# Binding a Cupriavidus BON domain-containing protein with a nanobody

The target is a BON domain-containing protein from Cupriavidus, or possibly one domain of it. The binding site centres on a helical stretch rich in hydrophobic side chains, bordered by strands and loops.

Target sequence: MATQNYFGYVVRGSARPLADALFEASVSVERDGQTVILSGPLGSHRTLERAMAEGIAWGKVWIDMRELGYTDIRGSQRKTGLRTN

Starting nanobody: QLQLVESGGGLVQPGGSLRLSCEASGFLSSRNTVGWYRQAPGKQRELVAFISSGGSQGYADSVKGRFTISRDNAKNTVYLQMNSLRPEDTAIYYCATIVRRSPYSRDREAYWGKGTPVTVSS

The two are predicted to dock like this:
């Protein structure tokens, strides 16, 4: 399992072994000690490392898109950029 | 400059279906993540679904199993198929994407469509 901190979220990428030497990607996203989303299956990959990385990538996309929705409506129409600090 | 245009909204009865389209003018790379959002009167705008550059999809719990997002890169269009519509799905629906402001910047810029209204009512 791989873990990254991302804008106050904890993103935990996982890989589950499948038949045929493949790995199923998944991810959990937590905030303030609570799970805010579990992705479920995200597809299969040839290595454990690729599966975990894909899970992390999915989790970061989910966070970016969710946070975009919470920006001030006036700021969203004029304001540029997703905050990265 | 990238512009997004939503279409396909309208008035529909509960249990009905609608298909929203988000067409990009200009350059929309398959590397751009596109999201559908909705905002009902007096409510905060919420993420409904997204489709990433790799084709991975995510959905809000309130729409899982009823809504499907898809992408047609040849047409620079992202679709939201909405089935089994409920009065609670009534909102203005927006599409949005995030792009880099420049190849030399870590800042990203958000582009929003103007919205397409959806009303689910008897």
């Amino acid at each position: 399992m791989a873990t990254q901190n991302y804008f106050g979220y904890v993103v935990r990428g996982s890989a589950r072994p499948l038949a045929d030497a493949l790995f199923e990607a998944s991810v959990s996203v937590e905030r303030d000690g609570q799970t805010v989303i579990l992705s479920g299956p995200l597809g299969s990959h040839r290595t454990l490392e690729r599966a975990m990385a894909e899970g992390i990538a999915w989790g970061k996309v989910w966070i970016d898109m969710r946070e975009l929705g919470y920006t001030d409506i006036r700021g969203s129409q004029r304001k540029t950029g997703l905050r990265t600090n | 400059q990238l512009q997004l245009v939503e279409s396909g909204g309208g008035l529909v009865q509960p249990g009905g279906s609608l298909r929203l389209s988000c067409e990009a003018s200009g350059f929309l790379s398959s590397r751009n993540t596109v999201g559908w959002y909705r905002q009902a009167p007096g409510k905060q705008r919420e993420l409904v679904a997204f489709i990433s550059s790799g084709g991975s999809q995510g959905y809000a719990d309130s729409v899982k199993g009823r809504f499907t997002i898809s992408r047609d890169n040849a047409k620079n269009t992202v679709y939201l198929q909405m089935n089994s519509l409920r009065p609670e799905d009534t909102a203005i629906y927006y599409c949005a994407t995030i792009v880099r402001r420049s190849p030399y910047s870590r800042d990203r810029e958000a582009y929003w469509g103007k919205g397409t209204p959806v009303t689910v009512s008897s």

All structures and binding effects here are computed, and experiments might show something different. Each variant is compared with the template, the best design so far. Edits always belong to the binder, and numbering is sequential along each chain.

## The helix face and its flanking loops

Q: Binder Thr33 rests against target Met65, which binder Gly35 only grazes. Is Thr33→Leu/Gly35→Val a stronger binder, a weaker binder, or no different?

A: A far weaker binder is predicted, with no reliable binding pose. The two larger side chains may crowd target Met65, though their effects cannot be separated.

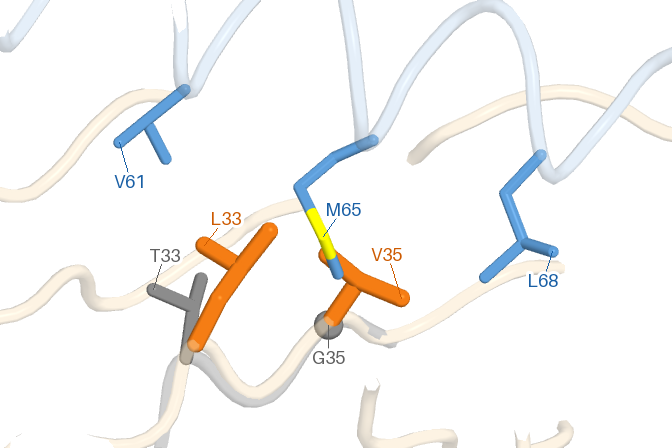
Thr33→Leu/Gly35→Val is overlaid on the earlier pose, with old side chains gray, new ones orange, and target Val61, Met65 and Leu68 blue. Dashes in these pictures mark polar contacts in a single prediction; a bond that most other predictions lack is treated as absent in the text.

Q: Binder Phe50 covers target Trp58, Val61, Trp62 and Met65, while binder Ala96 skims target Met65 and Leu68. Does Phe50→Leu/Ala96→Ile enhance affinity?

A: No, predicted affinity is greatly diminished, and the binder's placement is uncertain. Leucine may cover the hydrophobic patch less well, or isoleucine may need too much room.

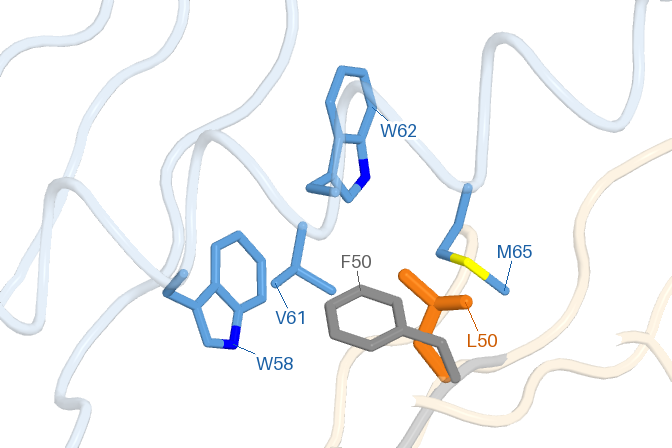
Phe50→Leu is overlaid on the earlier pose beside target Trp58, Val61, Trp62 and Met65.

Q: Phe50→Tyr/Glu109→Met alters the same phenylalanine and a glutamate touching target Thr80. Should I worry about binding?

A: Yes, it is predicted to worsen sharply. No dependable pose emerges. Burying tyrosine's hydroxyl in a greasy patch could be costly, but the methionine may share the blame.

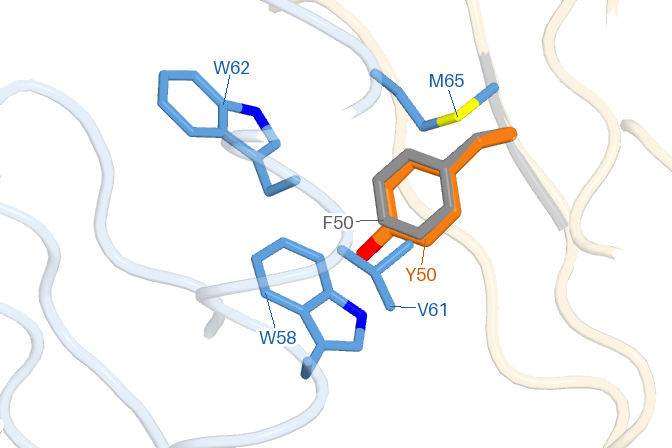
Phe50→Tyr is overlaid on the earlier pose near target Trp58, Val61, Trp62 and Met65.

Q: Binder Thr33 touches target Met65, and binder Arg101 hydrogen-bonds to target Thr80. Where does Thr33→Trp/Arg101→Thr fall: stronger, weaker or unchanged?

A: Weaker, in the prediction. Without a trustworthy pose, excess bulk and a lost hydrogen bond are only possible explanations.

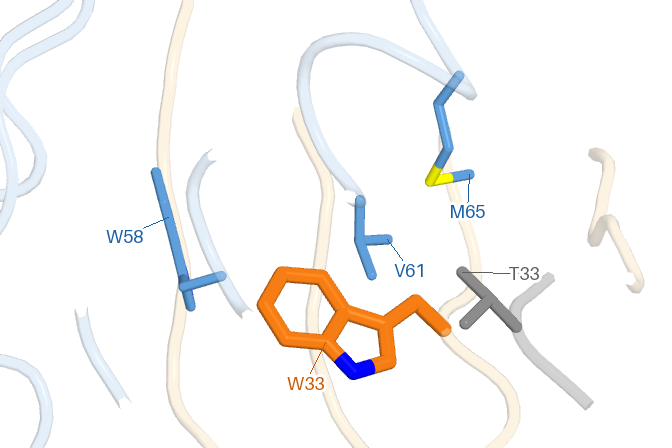
Thr33→Trp appears with target Trp58, Val61 and Met65.

Q: Binder Gln57 and Arg108 hydrogen-bond through their backbones, the first to target Trp58 and the second to target Gly81 and Leu82. Does Gln57→Val/Arg108→Tyr enhance affinity?

A: Yes, predicted affinity is enhanced, and this becomes the template. Val57 keeps its backbone bond, while Tyr108 trades the arginine's bonds for packing against target Leu68 and Gly81. Binder Arg45 gains hydrogen bonds to the backbone of target Gly69 and Thr71. An aromatic ring plausibly suits the leucine, though neither edit is tested alone.

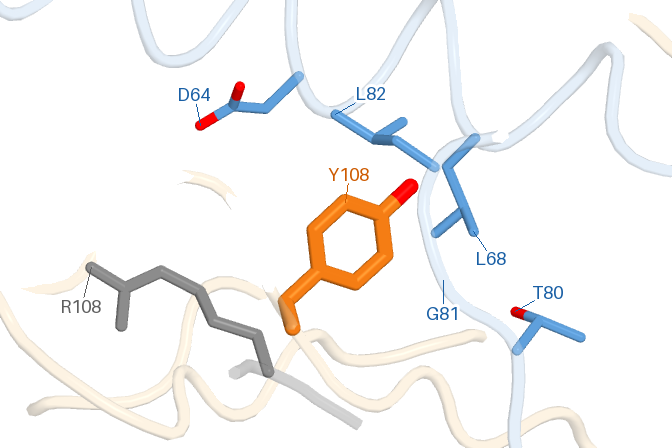
Arg108→Tyr appears with target Asp64, Leu68, Thr80, Gly81 and Leu82.

Q: Binder Ala110 sits against target Leu68. Is Ala110→Val cause for concern?

A: Yes, binding is expected to worsen. Valine still meets the leucine, but binder Arg45 loses its new hydrogen bonds and its contact with target Ile73. The branched side chain may nudge the framework away.

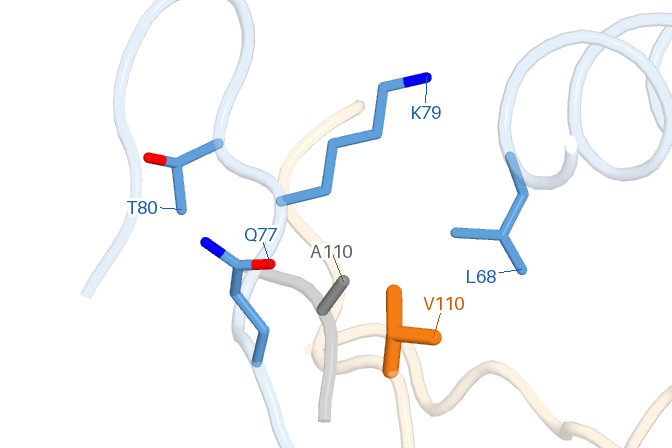
Ala110→Val appears with target Leu68, Gln77, Lys79 and Thr80.

Q: Binder Phe50 lies across target Trp58, Val61, Trp62 and Met65. Does Phe50→Met count as stronger, weaker or unchanged?

A: Stronger, as modelled, and it becomes the template. Methionine covers the same residues, while binder Thr33 now reaches target Val61 and binder Leu47 reaches target Trp62. Binder Val57 loses its backbone bond, and binder Arg106 leaves target Phe7. A flexible hydrophobic chain may let its neighbours settle closer than a rigid ring does.

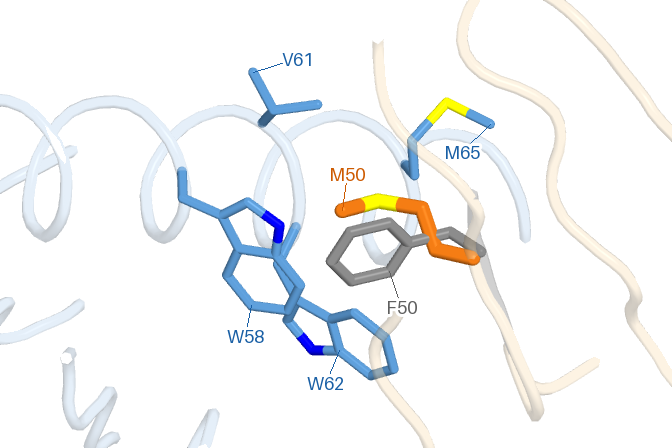
Phe50→Met appears with target Trp58, Val61, Trp62 and Met65, with the old binder overlaid on the new pose.

Q: Binder Thr33 touches target Val61 and Met65, and binder Arg100 forms a salt bridge with target Asp64. Does Thr33→Pro/Arg100→Tyr improve affinity?

A: Yes, computed affinity improves, and both edits enter the template. Pro33 keeps only the valine contact. Tyr100 lies against target Val61 and Asp64 and hydrogen-bonds to the latter, while binder Ser56 gains contact with target Leu42. Tyrosine may help by serving polar and nonpolar partners together, and proline may stiffen CDR1.

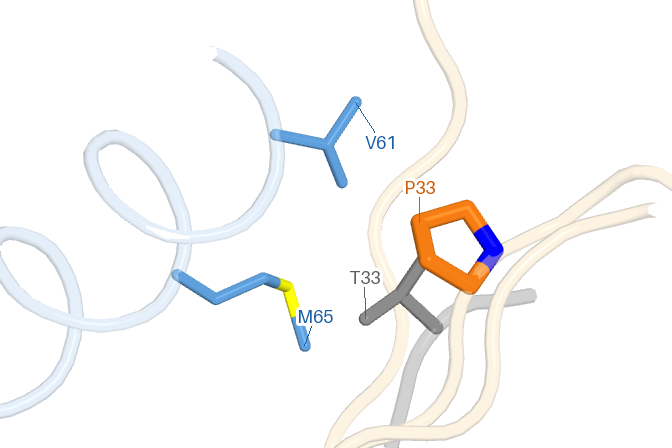
Thr33→Pro appears with target Val61 and Met65.

## The CDR2 edge and neighbouring CDR1

Q: Binder Val57 only brushes target Ser39 and Trp58. Should I fear that Val57→Ala will wreck binding?

A: No, predicted binding is about the same, and the template keeps valine. Alanine also makes only glancing contacts, and the backbone of binder Ser56 gains a hydrogen bond to target Trp58. The side chain at 57 probably contributes little.

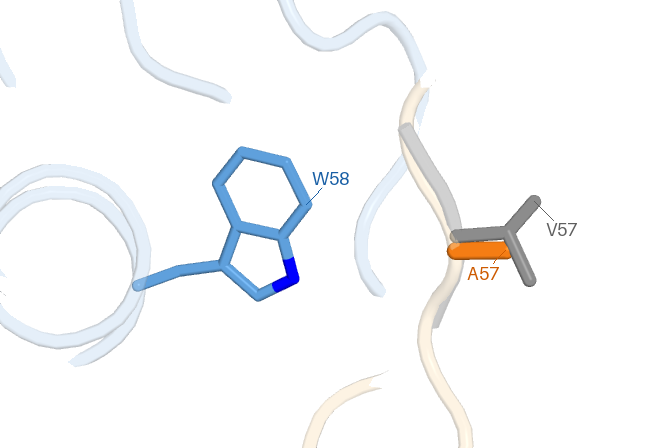
Val57→Ala appears with target Trp58.

Q: Binder Pro33 rests on target Val61, and binder Gly58 grazes target Ile37, Trp58 and Trp62. Is Pro33→Gln/Gly58→Arg stronger, weaker or unchanged?

A: Much weaker, by prediction. The pose shifts, and neither new residue holds a steady contact. Binder Tyr37 loses its hydrogen bond to the target Met65 backbone, and both it and binder Arg45 leave target Gly69. The long polar side chains may not fit the earlier arrangement.

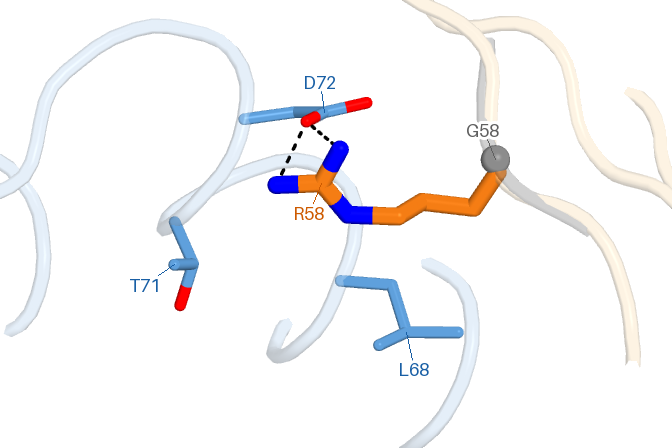
Gly58→Arg appears with target Leu68, Thr71 and Asp72, with the old binder overlaid on the new pose.

Q: Binder Val34 scarcely reaches target Met65, while binder Ser56 touches target Leu42 and hydrogen-bonds to its backbone. Does Val34→Leu/Ser56→Met enhance affinity?

A: No, modelled affinity is diminished. Leu34 remains marginal, and Met56 keeps the packing without the hydrogen bond. Losing serine's hydroxyl is a plausible cause.

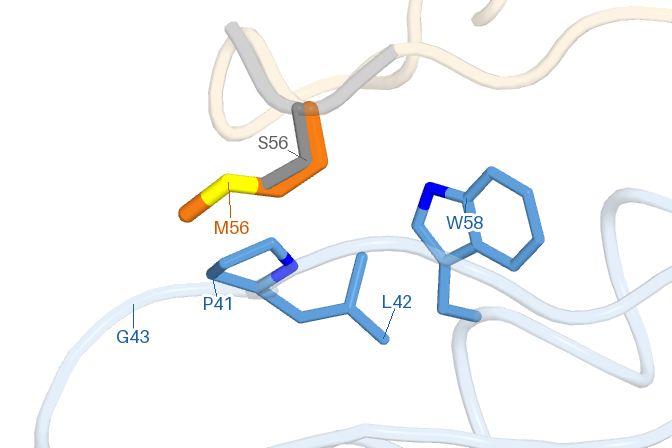
Ser56→Met appears with target Pro41, Leu42, Gly43 and Trp58.

## Across the CDR surface

Q: Binder Ser52 hydrogen-bonds to target Trp58, and binder Ile98 leans on target Met65. Should Ser52→Met/Ile98→Trp worry me?

A: Yes, binding is predicted to be far worse, with no convincing pose. Methionine lacks the bonding hydroxyl, and tryptophan may be too large against the helix.

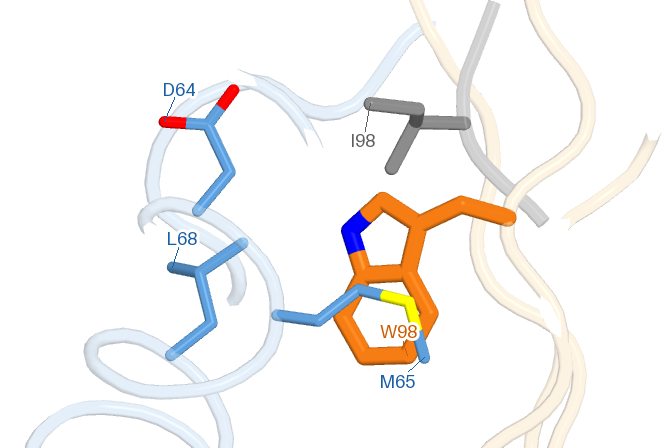
Ile98→Trp appears with target Asp64, Met65 and Leu68.

Q: Binder Ser56 bonds to target Leu42, and binder Ala110 touches target Leu68. Which bin fits Ser56→Val/Ala110→His: stronger, weaker or unchanged?

A: Far weaker, as computed. In a different pose, Val56 meets target Leu42 and Trp58 without the hydrogen bond, and His110 merely skims target Gln77, Arg78, Thr80 and Leu82. Together with Ala110→Val, this suggests little spare room at binder position 110.

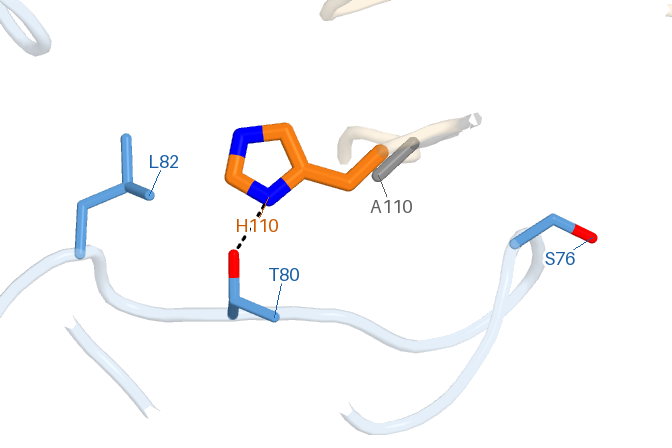
Ala110→His appears with target Ser76, Thr80 and Leu82, with the old binder overlaid on the new pose.

Q: Binder Tyr100 engages target Val61 and Asp64, and binder Tyr108 now also rests on that aspartate. Does Tyr100→Ser/Tyr108→Trp raise affinity?

A: No, expected affinity drops steeply. Ser100 has no lasting contact, Trp108 only grazes target Asp64, Lys79 and Thr80, and binder Arg106 leaves target Tyr6. Serine is probably too short, and tryptophan's larger ring does not seem to compensate.

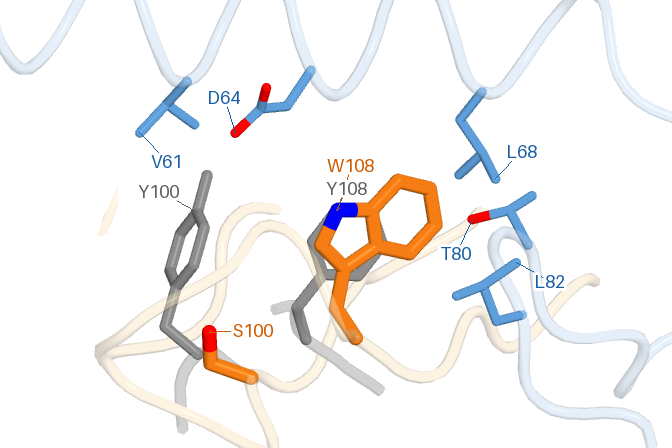
Tyr100→Ser/Tyr108→Trp appears with target Val61, Asp64, Leu68, Thr80 and Leu82.

Q: Gly58→Val/Tyr100→Phe replaces the glycine skimming target Ile37, Trp58 and Trp62 and the tyrosine bonded to target Asp64. Is binding at risk?

A: Yes, a large loss is predicted. Val58 presses on target Ile37 and Trp58, while Phe100 hardly reaches the aspartate. Despite some new packing elsewhere, binder Met50 leaves target Val61 and binder Ser56 loses its hydrogen bond. Both the missing hydroxyl and a displaced CDR2 could contribute.

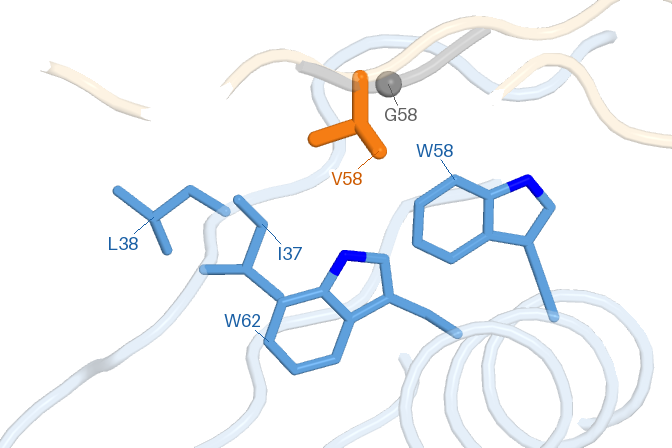
Gly58→Val appears with target Ile37, Leu38, Trp58 and Trp62.

Q: Binder Pro33 contacts target Val61, and binder Ser56 bonds to the target Leu42 backbone. Is Pro33→Ser/Ser56→Asp stronger, weaker or no different?

A: Much weaker, in the model. Ser33 only brushes target Val61 and Met65, Asp56 touches the leucine without bonding, and binder Ser52 loses its bond to target Trp58. Lost proline packing may matter, as may aspartate's inability to replace a hydroxyl donor.

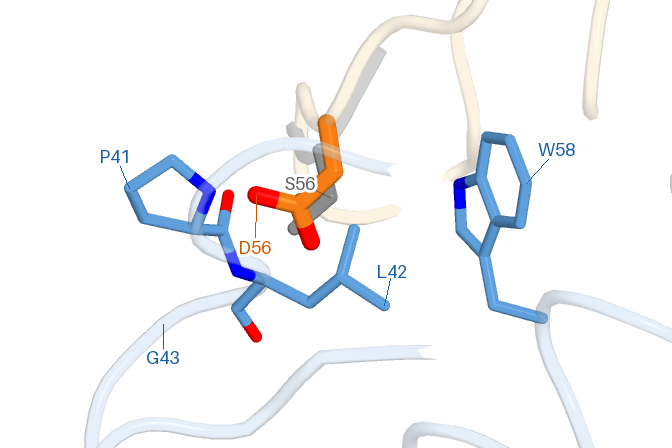
Ser56→Asp appears with target Pro41, Leu42, Gly43 and Trp58.

Q: Binder Gly58 lightly touches target Ile37, Trp58 and Trp62, and binder Tyr108 lies on target Asp64. Does Gly58→Leu/Tyr108→Arg enhance affinity?

A: No, predicted affinity is greatly diminished. Yet Leu58 packs against the glycine's neighbours, and Arg108 forms a salt bridge with target Asp64 and a hydrogen bond to target Tyr6. These may displace better interactions: binder Arg106 loses its own bridge to that aspartate and its contact with that tyrosine, and binder Leu47 leaves target Trp62.

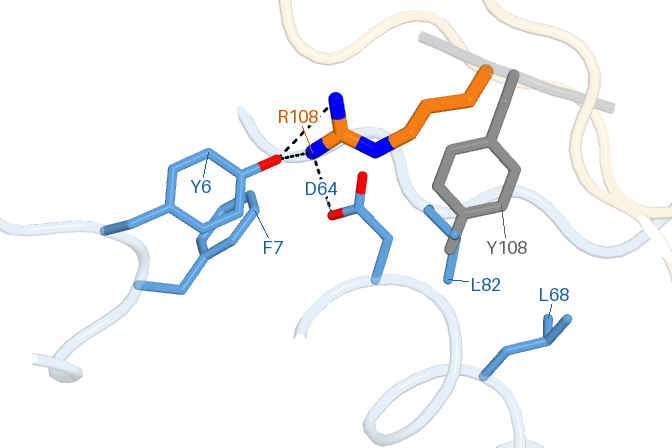
Tyr108→Arg appears with target Tyr6, Phe7, Asp64, Leu68 and Leu82.

Q: Binder Leu28 has no persistent target contact. Should I worry about Leu28→Thr?

A: No, it is predicted to leave binding about the same, and the template stays. Threonine likewise makes no steady contact. Binder Ser52 loses its bond to target Trp58, suggesting that this bond is dispensable.

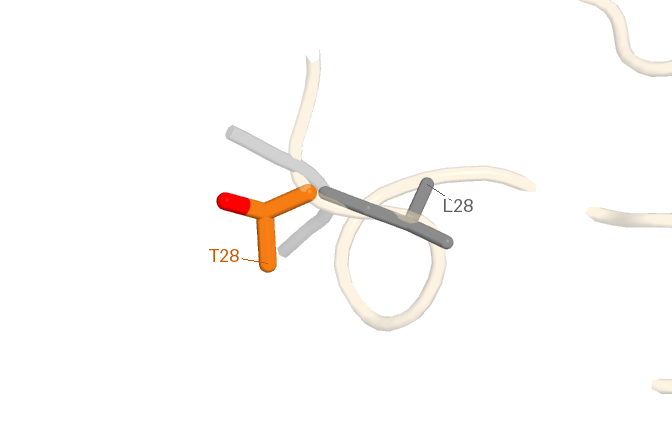
Leu28→Thr is shown with no target residue close enough to draw.

## The whole interface

The best design carries Thr33→Pro/Phe50→Met/Gln57→Val/Arg100→Tyr/Arg108→Tyr. It is predicted to bind far better than the start, with a confidently modelled interface.

Final sequence: QLQLVESGGGLVQPGGSLRLSCEASGFLSSRNPVGWYRQAPGKQRELVAMISSGGSVGYADSVKGRFTISRDNAKNTVYLQMNSLRPEDTAIYYCATIVYRSPYSRDYEAYWGKGTPVTVSS

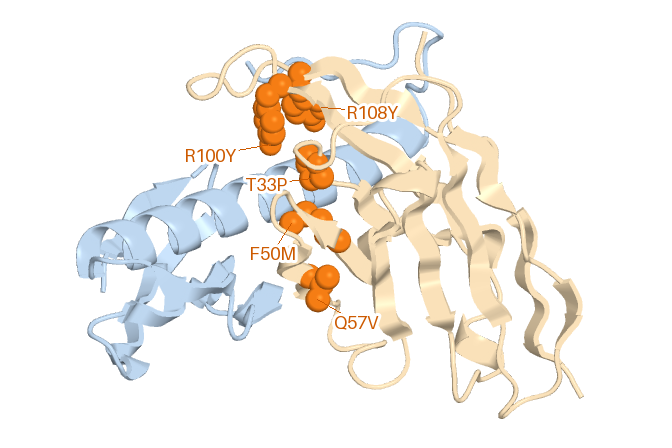
The final complex shows the target in pale blue, the binder in pale orange, and side chains that differ from the start as orange spheres.

The predictions favor closely fitted hydrophobic cover for target Trp58, Val61, Trp62, Met65 and Leu68. Single edits give the clearest support to a flexible methionine at binder position 50 and a small alanine at 110. Binder Ile98 and framework Tyr37, Gln44, Arg45, Leu47 and Trp112 extend this surface, though none is tested alone.

Paired edits more tentatively favor binder proline at 33, a tyrosine at 100 that can hydrogen-bond to target Asp64, tyrosine at 108, and a serine hydroxyl at 56 for the target Leu42 backbone. Binder positions 28 and 57 appear more tolerant.

The predictions argue against enlarging binder Ala110 and, from paired edits, against adding bulk at 33 or 58 or removing the hydroxyl at 56 or the phenol at 100. They favor side chains that fit while leaving their neighbours room to reach the target.